The target is PqqA binding protein from Gammaproteobacteria.

Target sequence: MSELLQTSGMDRTQVPRIEKHFRFQWEPAQDCYVLLYPEGMIKMNGSAGEILAVCDGERSIDDIIDLLQTKFPDAGDLADDILEFLTVAHEKRWIAVN

Starting nanobody, numbered sequentially along the chain: DVQLVESGGGLVQPGGSLRLSCAASGFTFSSFSMGWFRQAPGKEREFIGAISQDGSIIYYAVSEKGRFTISRDNSKNTLYLQMNSLRPEDTAVYYCAALLDIVPSPDEEEYDYWGQGTLVTVSS

Co-folded model of the target and the binder:
């Protein structure tokens, strides 16, 4: 079957973690989060870094949504944005899920 | 008619700086992630870096070691590559490329559109 038919829906009970070959860290000089890997670096501004910062392999996607909603109460409903980002992050192999 | 046109290439001395531009037309620039690649004589094309459609995610290849900065201006439909501390091994044809995706890729095979390239020569 074609991989082009795959939908991007994430299950909110899944538990994401950053893939083992990345080193995720805050870069004070650049005021952003980065993913470091042998061939390069990915700079992440804004919500992308905040979401990855709580992907610890212990929190479900539901837990992540609740945590970020509490942390950013003025941001409105974040659930769909978080799910969309995690779907992309999983497709790009930045994260793994259980 | 989709066009990507690189400019700003030329001859520069080692240690110098150069800013490349990539002017886009014929598509909605703000819907595309953009990448920079280069090809030195006799070598395969090499990924330099890439930037998401809104600029929030930026890839940099390790080979440039922090000497290059990628930015974009969606109001001018233009992608930029600022190159500092240039070395003779940076001599290459530099290409911009566009990918219809919110997040860019280091994989050149994923890119939908390509510019014709601009030559950068680093030599005394």

All structures and changes in binding here are computed predictions, and none has been checked by measurement.

The S56I variant, set against the starting design as the baseline, is predicted to be a much weaker binder. In CDR2, S56 makes a backbone-to-backbone hydrogen bond with target N45, and with isoleucine there the nanobody has no reliable placement on the target. The bond does not involve the serine side chain, but a bulkier, β-branched residue may disturb the loop shape that supports it.

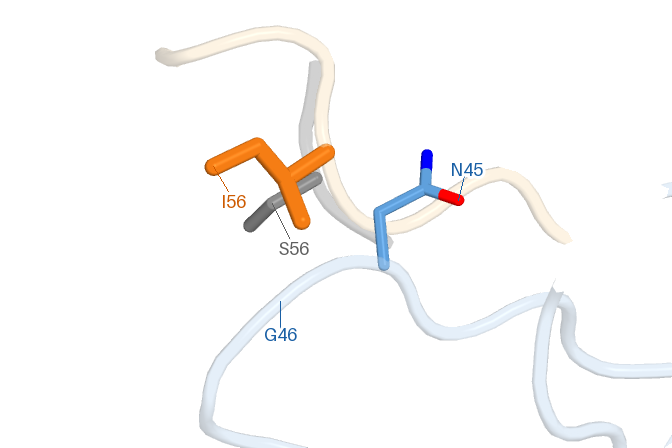
S56I overlaid on the baseline pose, with the old side chain in gray, the new one in orange and target N45 and G46 in blue. Only one of the repeated predictions is pictured each time, with dashes for its possible hydrogen bonds; the text counts only contacts that most of the models share.

With V103W, predicted binding goes down sharply. V103, in CDR3, nestles against target V88, K92 and W94, whereas the tryptophan variant has no dependable bound arrangement. Valine probably fits a small nonpolar recess among these side chains that cannot take an indole ring.

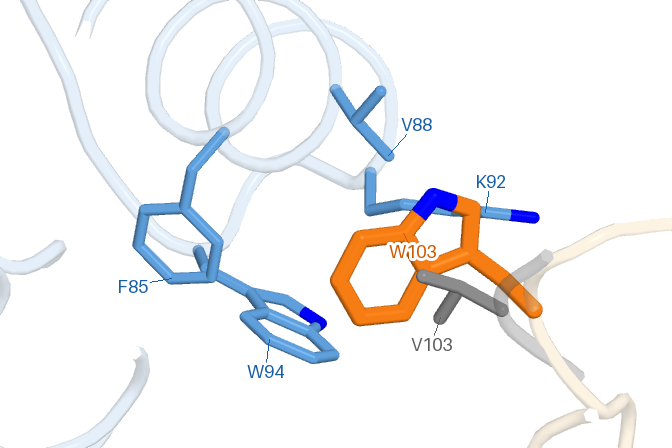
V103W with target F85, V88, K92 and W94.

In terms of predicted binding, P104D is a step backward from the baseline. P104 in CDR3 only grazes target K92. An aspartate might be expected to pair with that lysine, yet the modelled complex becomes uncertain. Proline restricts the backbone, so its value may lie in shaping the loop next to V103.

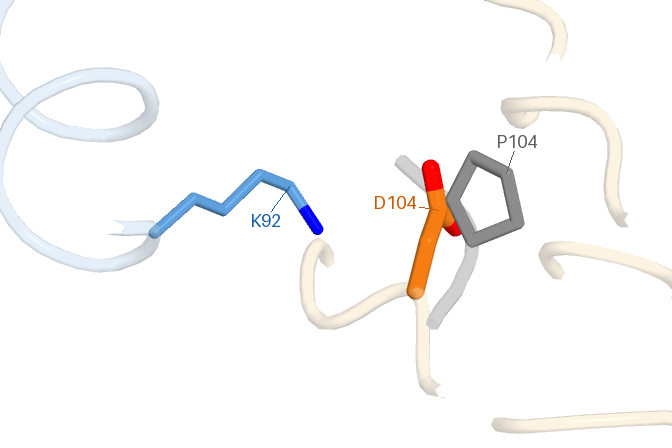
P104D beside target K92.

For D101N, the computed verdict is strongly unfavorable. D101 in CDR3 forms a salt bridge with target K92, and the variant cannot be placed with confidence. Asparagine is about the size of aspartate but neutral, which points to the negative charge as the important property here.

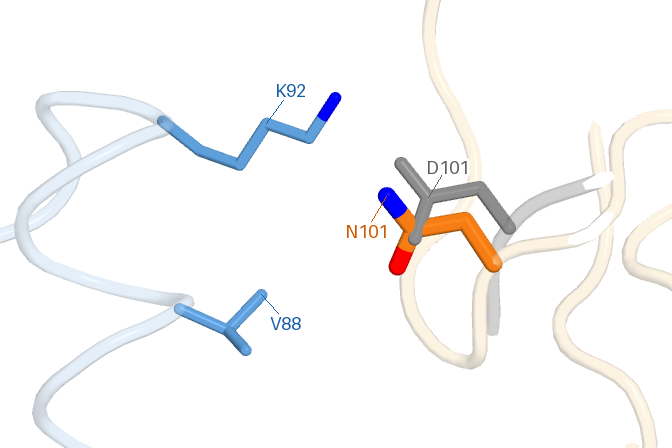
D101N with target V88 and K92.

Against the target, the I57L form is predicted to perform far worse than the baseline. I57 in CDR2 rests against target W94, but with leucine no clear binding mode emerges. The two residues are similarly hydrophobic and differ in where they branch, so this position appears sensitive to shape.

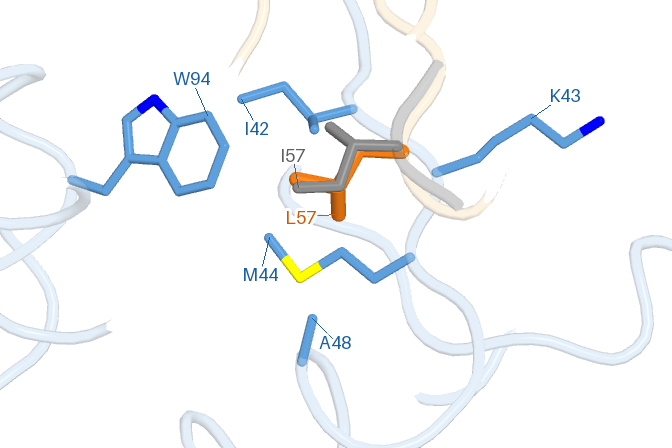
I57L among target I42, K43, M44, A48 and W94.

With S56E, I57E and Y59N tried together, modelled binding drops steeply. In the baseline, S56 bonds to the backbone of target N45, I57 leans on target W94, and Y59 lies against target I42 and W94 while hydrogen bonding to the latter. The variant has no trustworthy pose. Putting polar groups over this hydrophobic patch is a plausible cause, though the three effects cannot be separated.

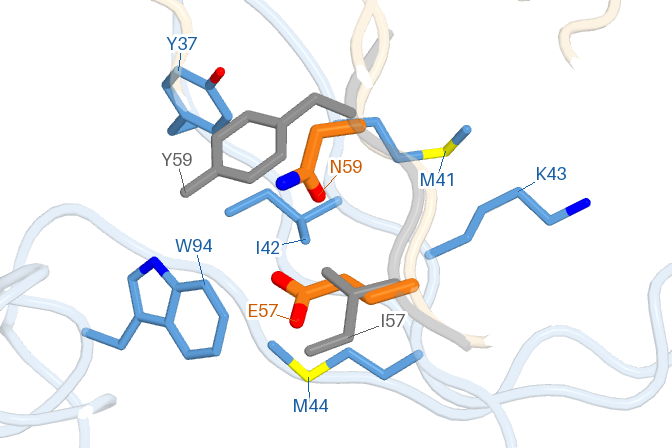
Y59N and I57E overlaid on the baseline pose, with target Y37, M41, I42, K43, M44 and W94.

The variant carrying L100D, V103S and P104T is predicted to be a much weaker binder than the baseline. In the baseline CDR3, L100 has no lasting target contact, V103 sits against target V88, K92 and W94, and P104 brushes target K92. After the replacements, the nanobody's position is unresolved. Losing the valine's nonpolar surface and the proline's stiffness could both contribute.

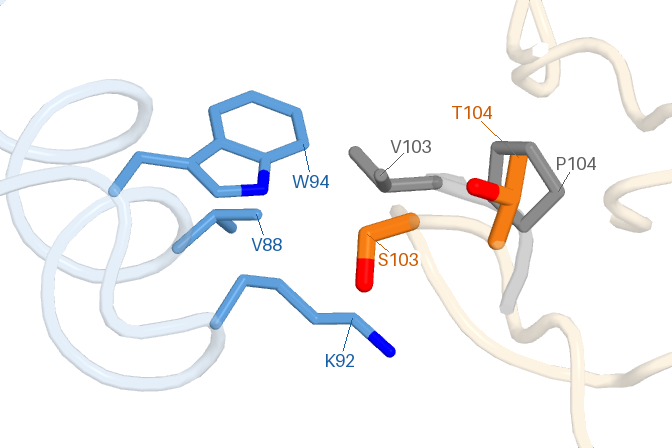
V103S and P104T with target V88, K92 and W94.

With P104E, computed binding goes down by a wide margin. The proline's light contact with target K92 gives way to a complex too uncertain to interpret. Both acidic replacements at this position fare poorly despite the nearby lysine, consistent with a structural role for proline or a poor setting for a negative charge.

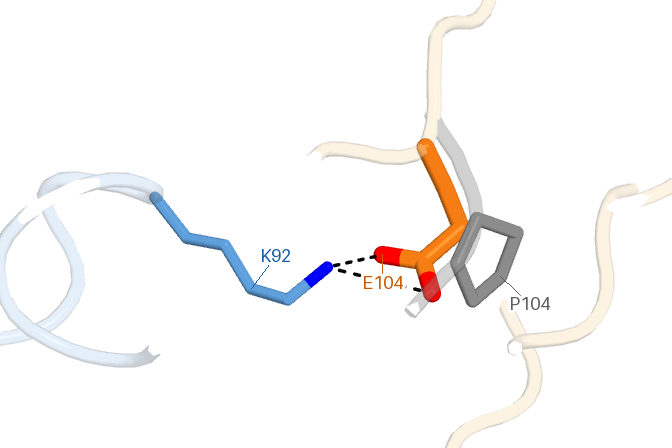
P104E beside target K92.

In predicted binding, I102W is neither a gain nor a loss. I102 in CDR3 only skims target E84, while the tryptophan settles against target F85 and V88. Elsewhere, binder G55 gains a backbone hydrogen bond to target N45, and binder I57 gains contact with target M44. These additions bring no evident benefit, for reasons the contacts do not reveal, and the starting design remains the baseline.

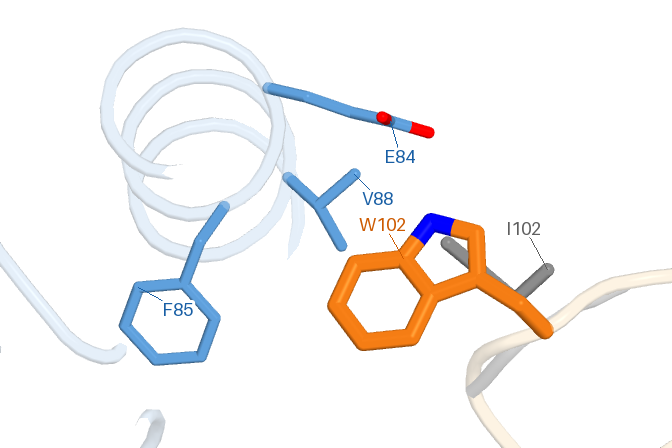
I102W with target E84, F85 and V88.

For I102E, the predicted verdict is strongly favorable, and this variant becomes the baseline. The side chain merely trades a glancing contact with target E84 for one with target V88, but neighboring binder V103 gains a backbone hydrogen bond to target K92. Glutamate may suit this apparently exposed position better than isoleucine or tryptophan and help the loop settle against the lysine. It forms no salt bridge with the target, so its own contacts do not explain the size of the gain.

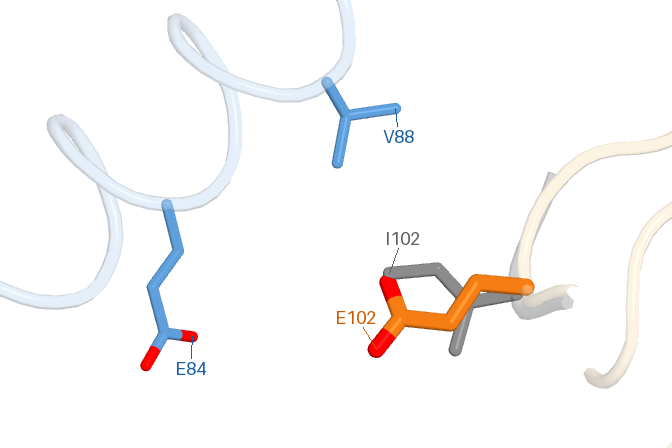
I102E with target E84 and V88.

The form combining S56Y, E102Y and P104Y is predicted to perform far worse than the new baseline. Beforehand, S56 bonds to the backbone of target N45, while E102 and P104 lightly touch target V88 and K92, respectively. With the tyrosines, no convincing bound structure is found. All three positions have proved sensitive individually, so any of the large rings could be responsible.

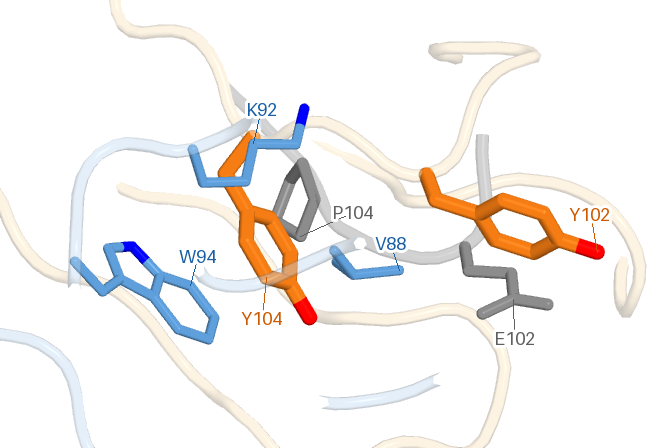
P104Y and E102Y overlaid on the baseline pose, with target V88, K92 and W94.

When I58L, D101W and E102F are tried together, modelled binding falls sharply. In the baseline, I58 in CDR2 pairs its backbone with that of target K43, D101 bridges to target K92, and E102 grazes target V88. The variant's placement is unreliable. Exchanging both CDR3 acids for aromatics is a likely cause, although a contribution from I58L cannot be excluded.

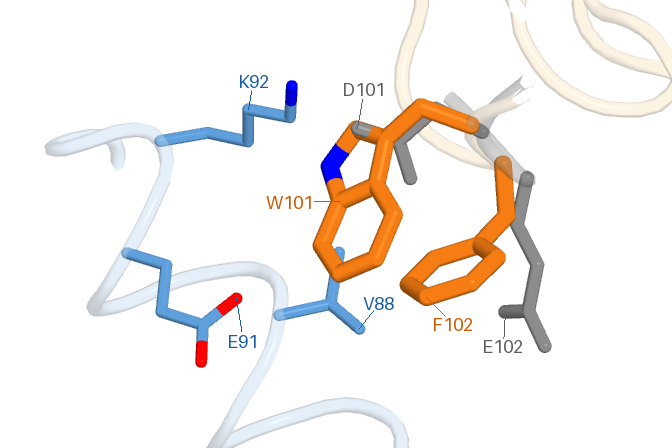
D101W and E102F overlaid on the baseline pose, with target V88, E91 and K92.

The variant with F32Y, L100D and E102S, set against the baseline, is a weaker binder by prediction. Binder positions 32, in CDR1, and 100 make no persistent target contact before or after, and S102 loses the glutamate's faint contact with target V88. Giving up E102 may account for the decline, but the other replacements could act indirectly through loop shape.

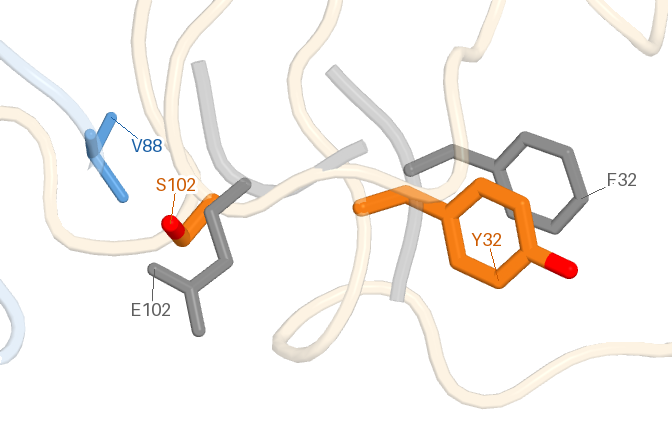
E102S and F32Y with target V88.

With I58Q, D101E and S105T, predicted binding goes up, and all three are carried into the baseline alongside E102. Q58 keeps the backbone hydrogen bond with target K43, E101 keeps the salt bridge with target K92, and CDR3 position 105 has no stable target contact as either residue. The contacts therefore do not explain the gain. The longer acid may reach the lysine more comfortably, or glutamine may suit its polar surroundings, but no single replacement can be credited.

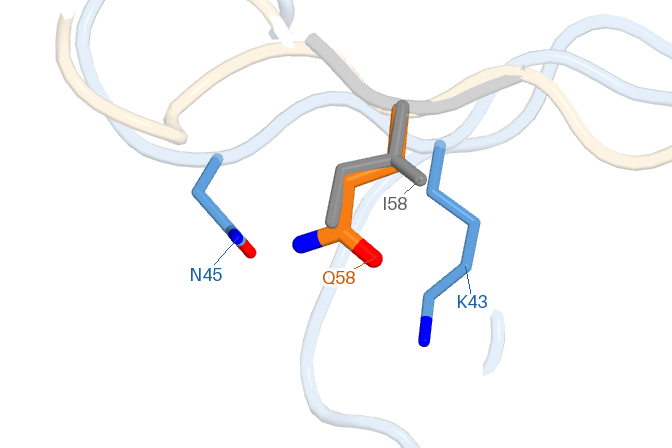
I58Q with target K43 and N45.

In terms of computed binding, E101S is a step backward from the baseline. The salt bridge with target K92 disappears, and the short, neutral serine makes no regular contact in its place. Binder V103 also loses its backbone hydrogen bond to that lysine. Together with D101N, this suggests that an acid at 101 both attracts the lysine and helps align it with the loop.

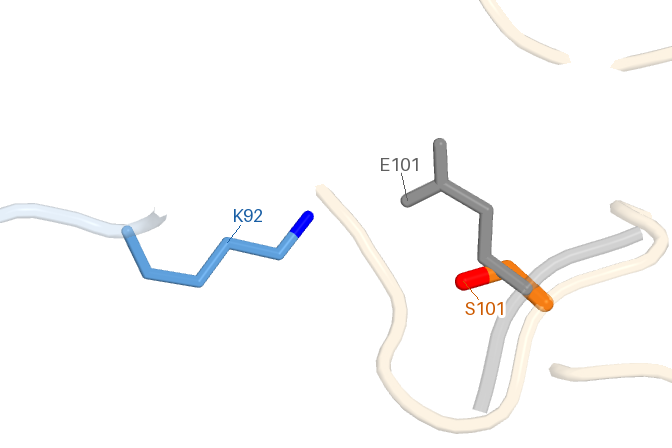
E101S beside target K92.

For Y59I, the predicted verdict is neutral, and the baseline keeps its tyrosine. Isoleucine still lies against target I42 but gives up both the packing and the hydrogen bond with target W94. Nonpolar contact with target I42 may thus be the main requirement here, with the ring and hydroxyl dispensable.

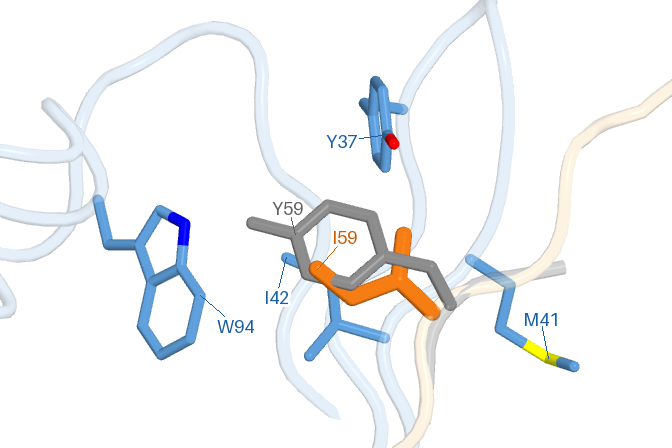
Y59I with target Y37, M41, I42 and W94.

The form with Q58E, E101S and T105S is expected to perform far worse than the baseline. E58 retains the backbone bond with target K43 and adds a salt bridge to it, plus a hydrogen bond to target N45. S105 now brushes target K92, and binder E110 forms a salt bridge with that lysine. However, S101 loses its own bridge to target K92, and binder V103 again loses its backbone bond there. The new charge pairs apparently cannot stand in for those interactions, though the contacts leave unclear why the drop exceeds that of E101S alone.

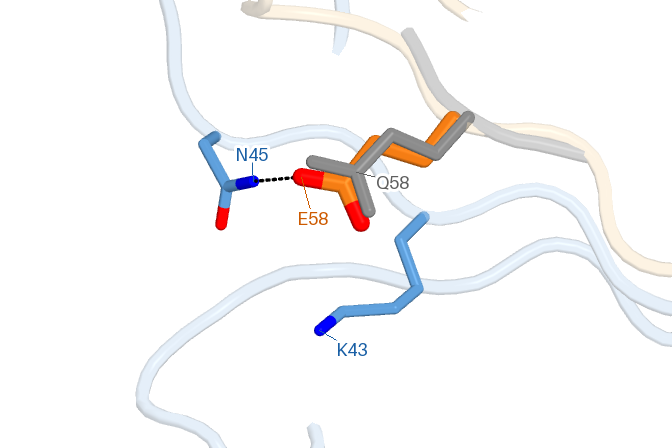
Q58E with target K43 and N45.

The best design overall carries I58Q, D101E, I102E and S105T. It is predicted to bind far better than the starting nanobody, and its interface is modelled with confidence.

Final sequence: DVQLVESGGGLVQPGGSLRLSCAASGFTFSSFSMGWFRQAPGKEREFIGAISQDGSIQYYAVSEKGRFTISRDNSKNTLYLQMNSLRPEDTAVYYCAALLEEVPTPDEEEYDYWGQGTLVTVSS

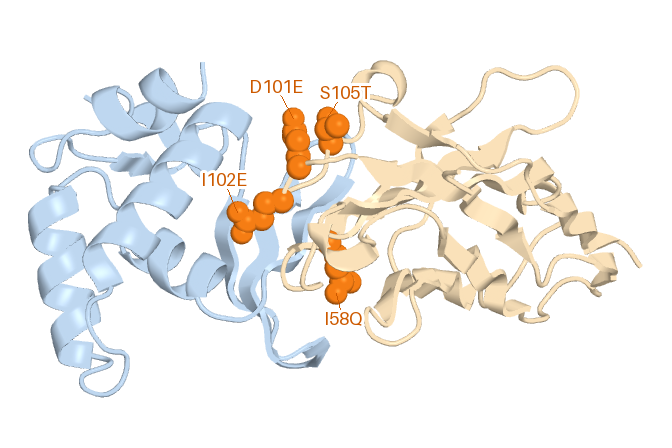
The final complex, with the target in pale blue, the binder in pale orange and the side chains that differ from the start as orange spheres.

The predictions favor a binder that holds two adjoining parts of this target. The first is the strand around target M41 to K43 and its flanking loops. Binder S56 and Q58 in CDR2, followed by framework Y60 and V62, make backbone hydrogen bonds with target N45, K43, M41 and E39, respectively. Along this stretch, the favored side chains are a small serine at 56, isoleucine at 57 against target W94, and tyrosine or isoleucine at 59 against target I42. Position 58 keeps its backbone bond as isoleucine, glutamine or glutamate. Binder Y60 also lies against target M41 and K43, and V62 against target E39, but their preferences are untested.

The second part centers on target K92, together with V88 in the helix and nearby W94. Here the predictions favor an acid at binder position 101 for the salt bridge, glutamate at 102, a compact valine at 103 and proline at 104. They disfavor neutralizing 101, putting a large ring at 103, placing an acid at 104, adding bulk at 56 or shifting the branch at 57. Extra contacts alone do not ensure better predicted binding, and the favored designs preserve the backbone pairing, the close fit around target W94 and the charge pair between binder position 101 and target K92.